# Nanobody mutations against a bacterial PilZ domain-containing protein

The target, a PilZ domain-containing protein: MSQERRIYPRAKMKWPVIVKTDEGSMDGVTSDVTPNGVFIHCQKPLRLNMVFEMAISIPNSEHSITAKAEVVWSNRWGPDDEISPRGMGVRFVNISSEARKFIARAAMNNLKSKEVAPELLQTLQTLVIEIDETKSQAA

The starting nanobody, numbered sequentially along the chain: QVQLQESGGGLVQAGGSLRLSCAASGNISSSDSMGWYRQAPGKEREFVAAIIPEFGNLYADSVKGRFTISRDNAKNTVYLQMNSLKPEDTAVYYCASPDPDYWGQGTQVTVSS

Backbone model:
């Protein structure tokens, strides 16, 4: 069966990110987080279609999420400030199931106190269930 | 090559509305991200709104709730519906592809008080 792309609700979470390329690394901060990708505020957004490795630092945790991502949107224009920051939207092209599950749970917790349609929250719960079922079969 | 043509600008009173259009020609996928930027005299070009298939619609904080971006894939056209316009919205508005390698020529929006 081919995998279909789901649309998940976006959770506003500010997680520090290190963007790694062949030319070095750059710091950034997430703003929109989903199990499929993130928007990263950063001073020198990468160009469209670049594939790169990233590490997200989780507050109050020694663990980080590592992923390979592809740039699908890059805003290199305008003032570099907190109100209209430069940044890039990226989709995950390689990320562990455990990291995706963690993101889904974090997004659900973030969105619980907001007026988000229950159907959108259910997409996140469905992903967690699917990942858990796959791990049970592998065990 | 891709060519972008903006239209729909003009003079409008504060509180009014305008709808901008961006027609794309050339080999551009209907799944590609598209966006709107603007530049006021003496200021840097700034982001306004984008349609990004993986993330949905994004808006600058200054226009959120007043502007709506949409797309008609059959016409290969992106729209910016601008409501509750303010004099601060006065600028040349540009349509752009992702990581803008292609810009339109711009369309002037002037909002009088």
């Amino acid at each position: 069966m081919s995998q279909e792309r789901r649309i998940y609700p976006r959770a506003k979470m500010k997680w520090p990110v290190i963007v790694k390329t062949d030319e070095g690394s750059m710091d950034g901060v997430t703003s929109d987080v989903t199990p499929n990708g993130v928007f990263i505020h950063c001073q020198k957004p990468l160009r469209l279609n670049m594939v790169f490795e990233m590490a997200i630092s989780i507050p109050n945790s020694e663990h980080s999420i590592t992923a390979k991502a592809e740039v699908v949107w890059s805003n290199r224009w305008g003032p570099d400030d907190e109100i209209s920051p430069r940044g890039m939207g990226v989709r995950f092209v390689n990320i562990s199931s455990e990291a995706r599950k963690f993101i889904a749970r974090a997004a659900m917790n973030n969105l619980k106190s907001k007026e988000v349609a229950p159907e959108l929250l259910q997409t996140l719960q469905t992903l967690v269930i699917e990942i858990d079922e796959t791990k049970s079969q592998a065990a | 090559q891709v060519q972008l043509q903006e239209s729909g600008g003009g003079l409008v009173q504060a509180g009014g509305s305008l709808r901008l259009s961006c027609a794309a020609s050339g080999n551009i996928s209907s799944s590609d991200s598209m966006g709107w930027y603007r530049q006021a005299p003496g200021k840097e070009r700034e982001f306004v709104a984008a349609i990004i298939p993986e993330f949905g619609n994004l808006y600058a904080d200054s226009v959120k709730g007043r502007f709506t971006i949409s797309r008609d894939n059959a016409k290969n056209t992106v729209y910016l519906q601008m409501n509750s316009l303010k004099p601060e919205d006065t600028a040349v508005y540009y349509c752009a592809s992702p990581d803008p390698d292609y810009w339109g020529q711009g369309t002037q929006v002037t909002v009088s008080s």

All structures and binding outcomes here were predicted by computer, not measured.

Candidate 1. With p.Phe55Leu in CDR2, computed binding went up. The starting nanobody had no reliable pose, but now Leu55 lay against target Gly37, Val38, Phe39 and Gly89, and its backbone hydrogen-bonded to target Arg10. Glycines leave the main chain exposed, and a flexible aliphatic side chain may have fitted that surface better than a rigid ring. This became the working design.

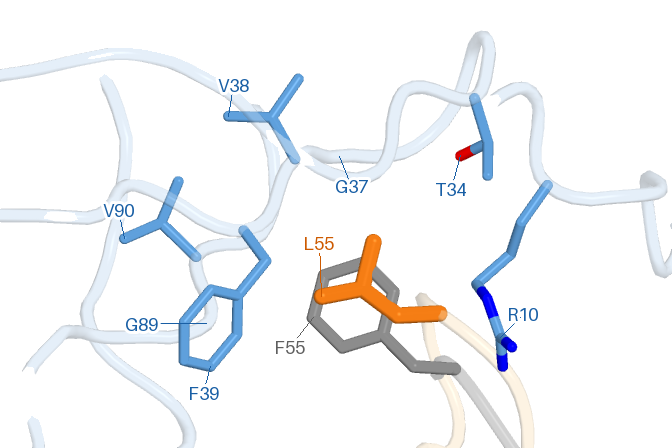
Position 55 in p.Phe55Leu near target Arg10, Gly37, Val38, Phe39 and Gly89, with the old side chain gray, the new one orange and the target blue. Here and below, any dashes link polar atoms that lie close in one sampled model; the description keeps to bonds found in a majority of the models.

Candidate 2. The CDR2 pair p.Glu54Asp and p.Asn57Pro sent computed binding sharply down. Glu54 had rested on target Arg91, and the Asn57 backbone had bonded to target Arg10, but the mutant had no dependable pose. Proline restricts the backbone and lacks an amide hydrogen, so it may have distorted the loop, although neither mutation was tested alone.

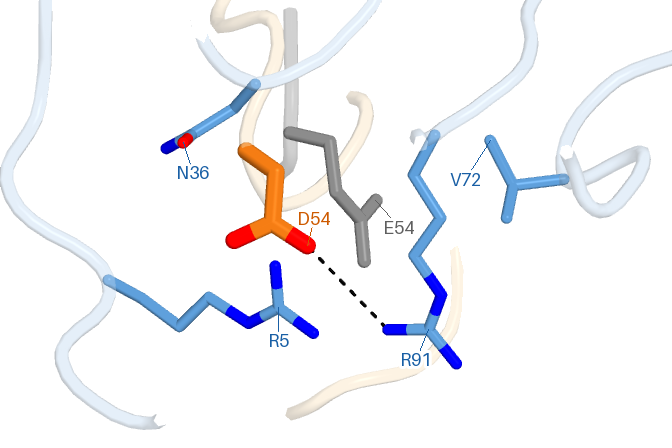
The p.Glu54Asp site with target Arg5, Asn36, Val72 and Arg91.

Candidate 3. Combining p.Ala50Tyr and p.Asn57Gln, also in CDR2, brought computed binding far down. Ala50 had sat against target Trp73, where a tyrosine might not find room, and glutamine lengthened the residue whose backbone met target Arg10. No clear pose remained to distinguish the two effects, and both mutations were dropped.

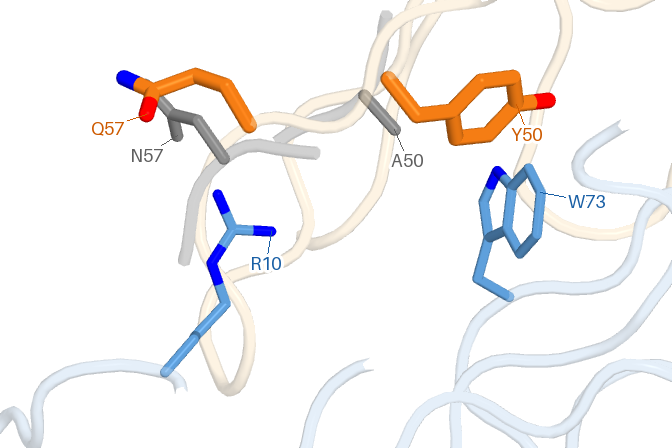
Mutations p.Ala50Tyr and p.Asn57Gln with target Arg10 and Trp73.

Candidate 4. Three CDR3 mutations, p.Asp99Asn, p.Pro100Val and p.Asp101Asn, took computed binding steeply down. Both aspartates had formed salt bridges with target Arg47 and Arg76, while the Pro100 backbone had bonded to target Arg76 and Trp77. Removing two negative charges beside these arginines plausibly contributed to the loss of a settled pose. The working design stayed as it was.

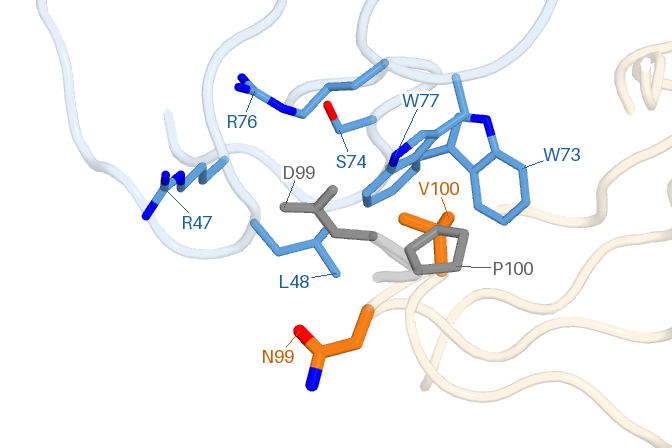
Mutations p.Asp99Asn and p.Pro100Val near target Arg47, Leu48, Arg76 and Trp77.

Candidate 5. On its own, p.Asp99Asn moved computed binding down. Besides its salt bridges, Asp99 had touched target Leu48 and Ser74 and hydrogen-bonded to the Leu48 backbone. Asparagine is nearly the same shape but neutral, and the pose became uncertain, suggesting that the carboxylate mattered. Asp99 was retained.

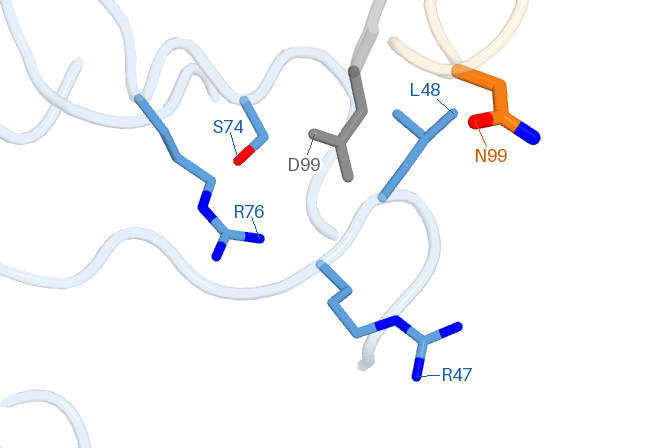
The p.Asp99Asn site with target Arg47, Leu48, Ser74 and Arg76.

Candidate 6. When p.Pro98Phe was paired with p.Asp99Ser, computed binding went a long way down. Pro98 had nestled against target Leu48 and Trp73 and shared a backbone hydrogen bond with target Ser74. A phenyl ring could have crowded that close approach, and serine again removed the charge at 99. Either might explain why no convincing pose emerged.

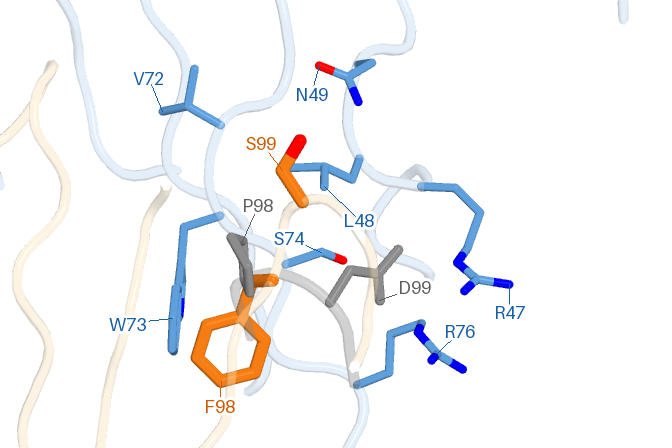
Mutations p.Pro98Phe and p.Asp99Ser, laid onto the earlier design's pose, near target Arg47, Leu48, Trp73, Ser74 and Arg76.

Candidate 7. A trio spanning the three CDRs, p.Asp32Lys, p.Glu54Asp and p.Pro98Gly, pushed computed binding up. Where Glu54 had only leaned on target Arg91, the shorter Asp54 formed salt bridges with both Arg5 and Arg91. Gly98 gave up the proline's packing but kept the bond to target Ser74, and binder position 32 had no lasting contact before or after. The salt bridges offer an appealing explanation, though an unisolated one, and they cast more suspicion on the proline in candidate 2. All three mutations entered the working design.

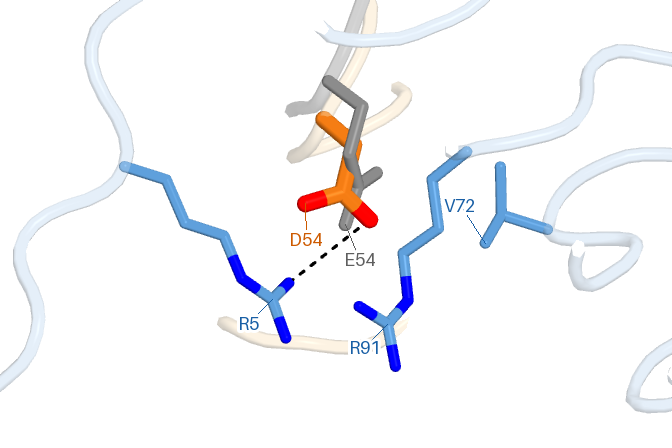
The p.Glu54Asp site with target Arg5, Val72 and Arg91.

Candidate 8. After p.Pro53Val in CDR2 and p.Pro100Gln in CDR3, computed binding went strongly up. Pro53 had only grazed target Ile7, whereas Val53 packed against target Val72. Gln100 traded the proline's contacts with target Trp77 for a hydrogen bond to the target's Arg76 backbone. The framework also resettled: Tyr37 met target Pro79 and Phe47 met target Ile83 and Ser84, while Glu44 and Arg45 left target Gly78. Replacing two rigid prolines may have let the loops adjust, and both mutations were carried forward.

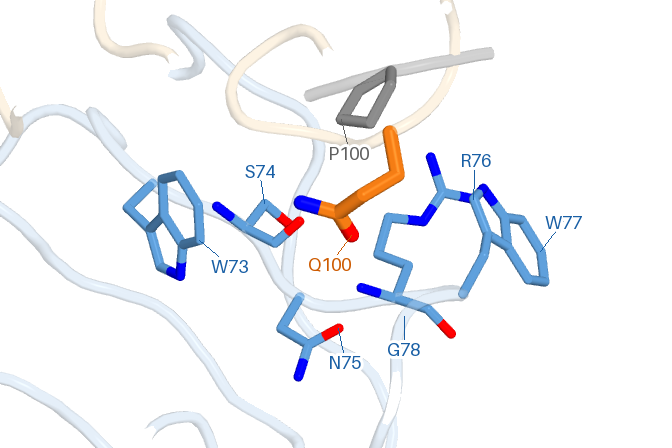
The p.Pro100Gln site with target Ser74, Asn75, Arg76 and Trp77.

Candidate 9. The single mutation p.Asp99Thr drove computed binding far down. In the working design, Asp99 now simply lay against target Leu48, and threonine did the same, so the contacts did not explain the fall. Aspartate may have supported the loop's shape or supplied longer-range attraction, and it was kept.

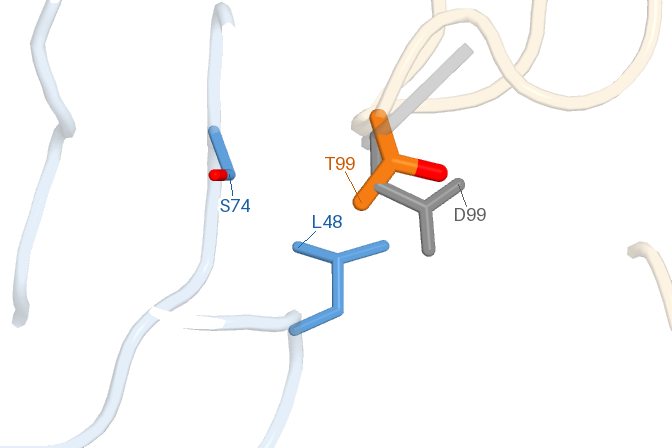
The p.Asp99Thr site with target Leu48 and Ser74.

Candidate 10. With p.Asp99Glu and p.Gln100Ser together, computed binding was again down by a wide margin. Glu99 kept the charge and added a hydrogen bond to the target's Leu48 backbone, and Ser100 added bonds to target Ser74 and Asn75. However, framework Tyr37 and Phe47 lost their hold on target Pro79, Ile83 and Ser84. The extra local bonds may have come at the expense of the wider fit, and neither mutation was adopted.

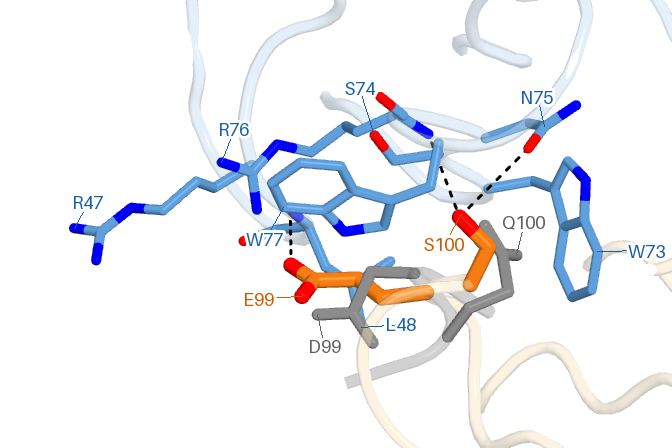
Mutations p.Gln100Ser and p.Asp99Glu near target Leu48, Ser74, Asn75 and Arg76.

Candidate 11. Replacing two glycines, through p.Gly35Arg in CDR1 and p.Gly56Asp in CDR2, sent computed binding steeply down. Gly35 had hardly reached target Trp73, while arginine packed against it and bonded to target Ser74 and Ser84. Asp56 lost the glycine's backbone bond to target Arg10. The pose shifted, weakening the framework's packing and bringing binder Lys32 near both target Glu70 and the like-charged Arg91. The glycines, which may have allowed a closer fit, stayed.

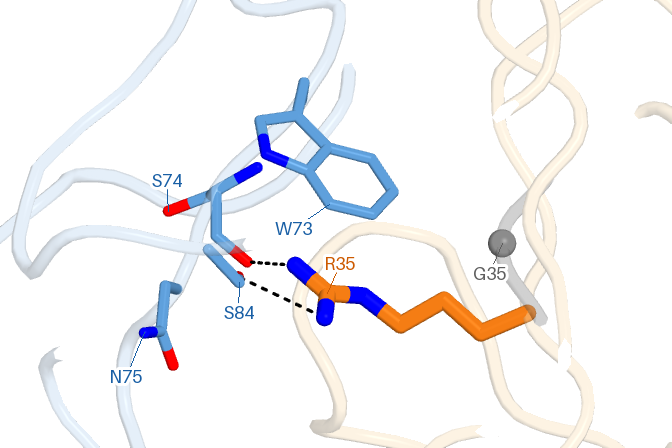
The p.Gly35Arg site with target Trp73, Ser74, Asn75 and Ser84.

Candidate 12. Two reversions, p.Lys32Asp and p.Leu55Phe, accompanied p.Gly98Ser, and computed binding went markedly down. Binder residue 32 still had no stable partner, and Ser98 added contact with target Trp73. Phe55 reached target Thr34, Val38 and Val90 but left Asn36 and Phe39, and neighboring Gly56 lost its bond to target Arg10. A ring disturbing CDR2 would agree with candidate 1, though the other mutations may have contributed. The working design was unchanged.

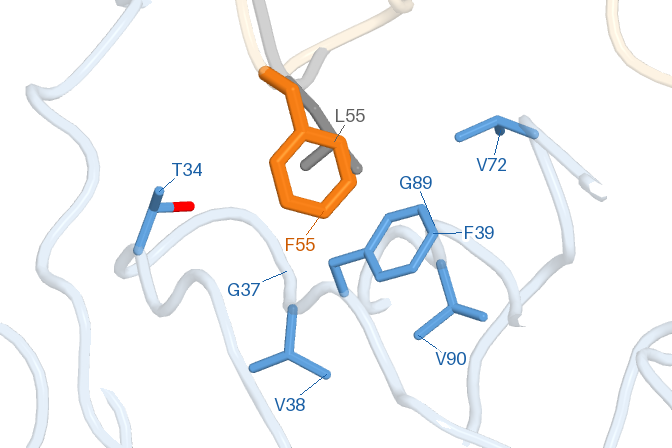
The p.Leu55Phe site with target Thr34, Gly37, Val38, Phe39 and Val90.

Candidate 13. Introducing p.Ile52Thr and p.Leu55Ile into CDR2 took computed binding far down. The smaller, more polar Thr52 still touched target Trp73 but no longer Phe39. Ile55 lost the backbone bond to target Arg10, along with packing on Asn36 and Phe39. Isoleucine branches closer to the main chain than leucine does, which may have altered the turn, but the two effects could not be separated. Both were set aside.

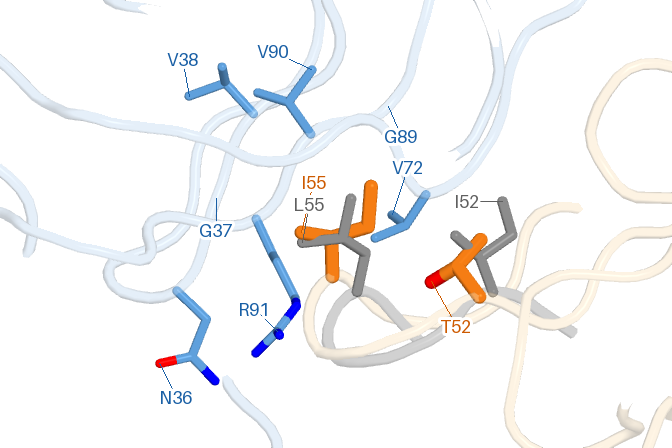
Mutations p.Leu55Ile and p.Ile52Thr near target Asn36, Gly37, Val72, Gly89 and Arg91.

Candidate 14. Two larger CDR2 side chains, from p.Val53Leu and p.Leu58Trp, moved computed binding up. Leu53 kept the contact with target Val72 and extended to Arg91. Trp58 stayed on target Arg10 and exchanged target Ile83 for target Asp32. Arginine can pack against both aliphatic chains and aromatic faces, which may have outweighed the packing lost by Ile52 and Leu55 on target Phe39 and by Leu55 on Val72. The pair joined the working design.

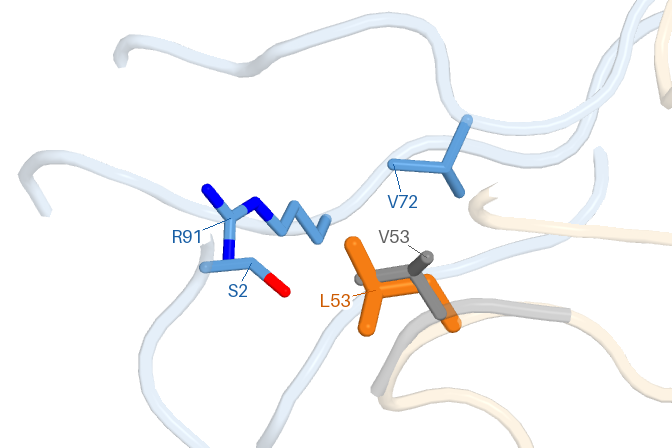
The p.Val53Leu site with target Ser2, Val72 and Arg91.

Candidate 15. With p.Leu55Tyr alone, computed binding went sharply down. Leu55 had covered target Gly37 and Gly89 while its backbone bonded to Arg10, and with tyrosine the pose could no longer be trusted. As with phenylalanine, the ring seemed a poor fit for this patch, so leucine remained.

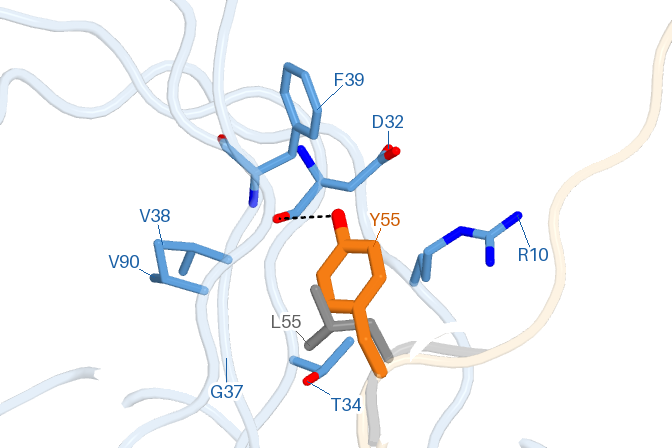
The p.Leu55Tyr site with target Arg10, Thr34, Gly37, Val38 and Phe39.

The best design overall was candidate 14, with a well-defined modelled interface and computed binding far above the start. It carried p.Asp32Lys, p.Pro53Leu, p.Glu54Asp, p.Phe55Leu, p.Leu58Trp, p.Pro98Gly and p.Pro100Gln.

Its sequence: QVQLQESGGGLVQAGGSLRLSCAASGNISSSKSMGWYRQAPGKEREFVAAIILDLGNWYADSVKGRFTISRDNAKNTVYLQMNSLKPEDTAVYYCASGDQDYWGQGTQVTVSS

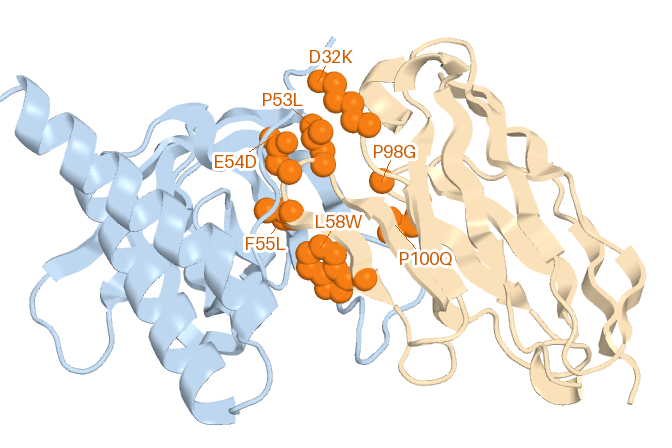
The whole final complex, with the target pale blue, the nanobody pale orange and side chains that differ from the start as orange spheres.

Against this target, the predictions favored an interface led by CDR2. Leucine at 55 covered target Gly37 and Gly89, and the backbones of 55 and 57 bonded to target Arg10. Around them, the preferred set had aspartate at 54 between target Arg5 and Arg91, an aliphatic residue at 53 on target Val72, tryptophan at 58 on target Arg10, and Ala50 and Ile52 on target Trp73. In CDR3, they favored glycine at 98, backbone to backbone with target Ser74, aspartate at 99 beside target Leu48, and glutamine at 100, with Asp101 bonding to target Trp77. Framework Tyr37 and Phe47 completed the fit on target Pro79, Ile83 and Ser84.

The clearest predicted warnings, from single mutations, were against aromatic rings at 55 and neutral replacements for Asp99. Bulk at 35, 50 or 98 and changes to Gly56 or Asn57 also fared poorly, though only in combinations. Extra local hydrogen bonds were not favored when the framework's packing was lost along the way.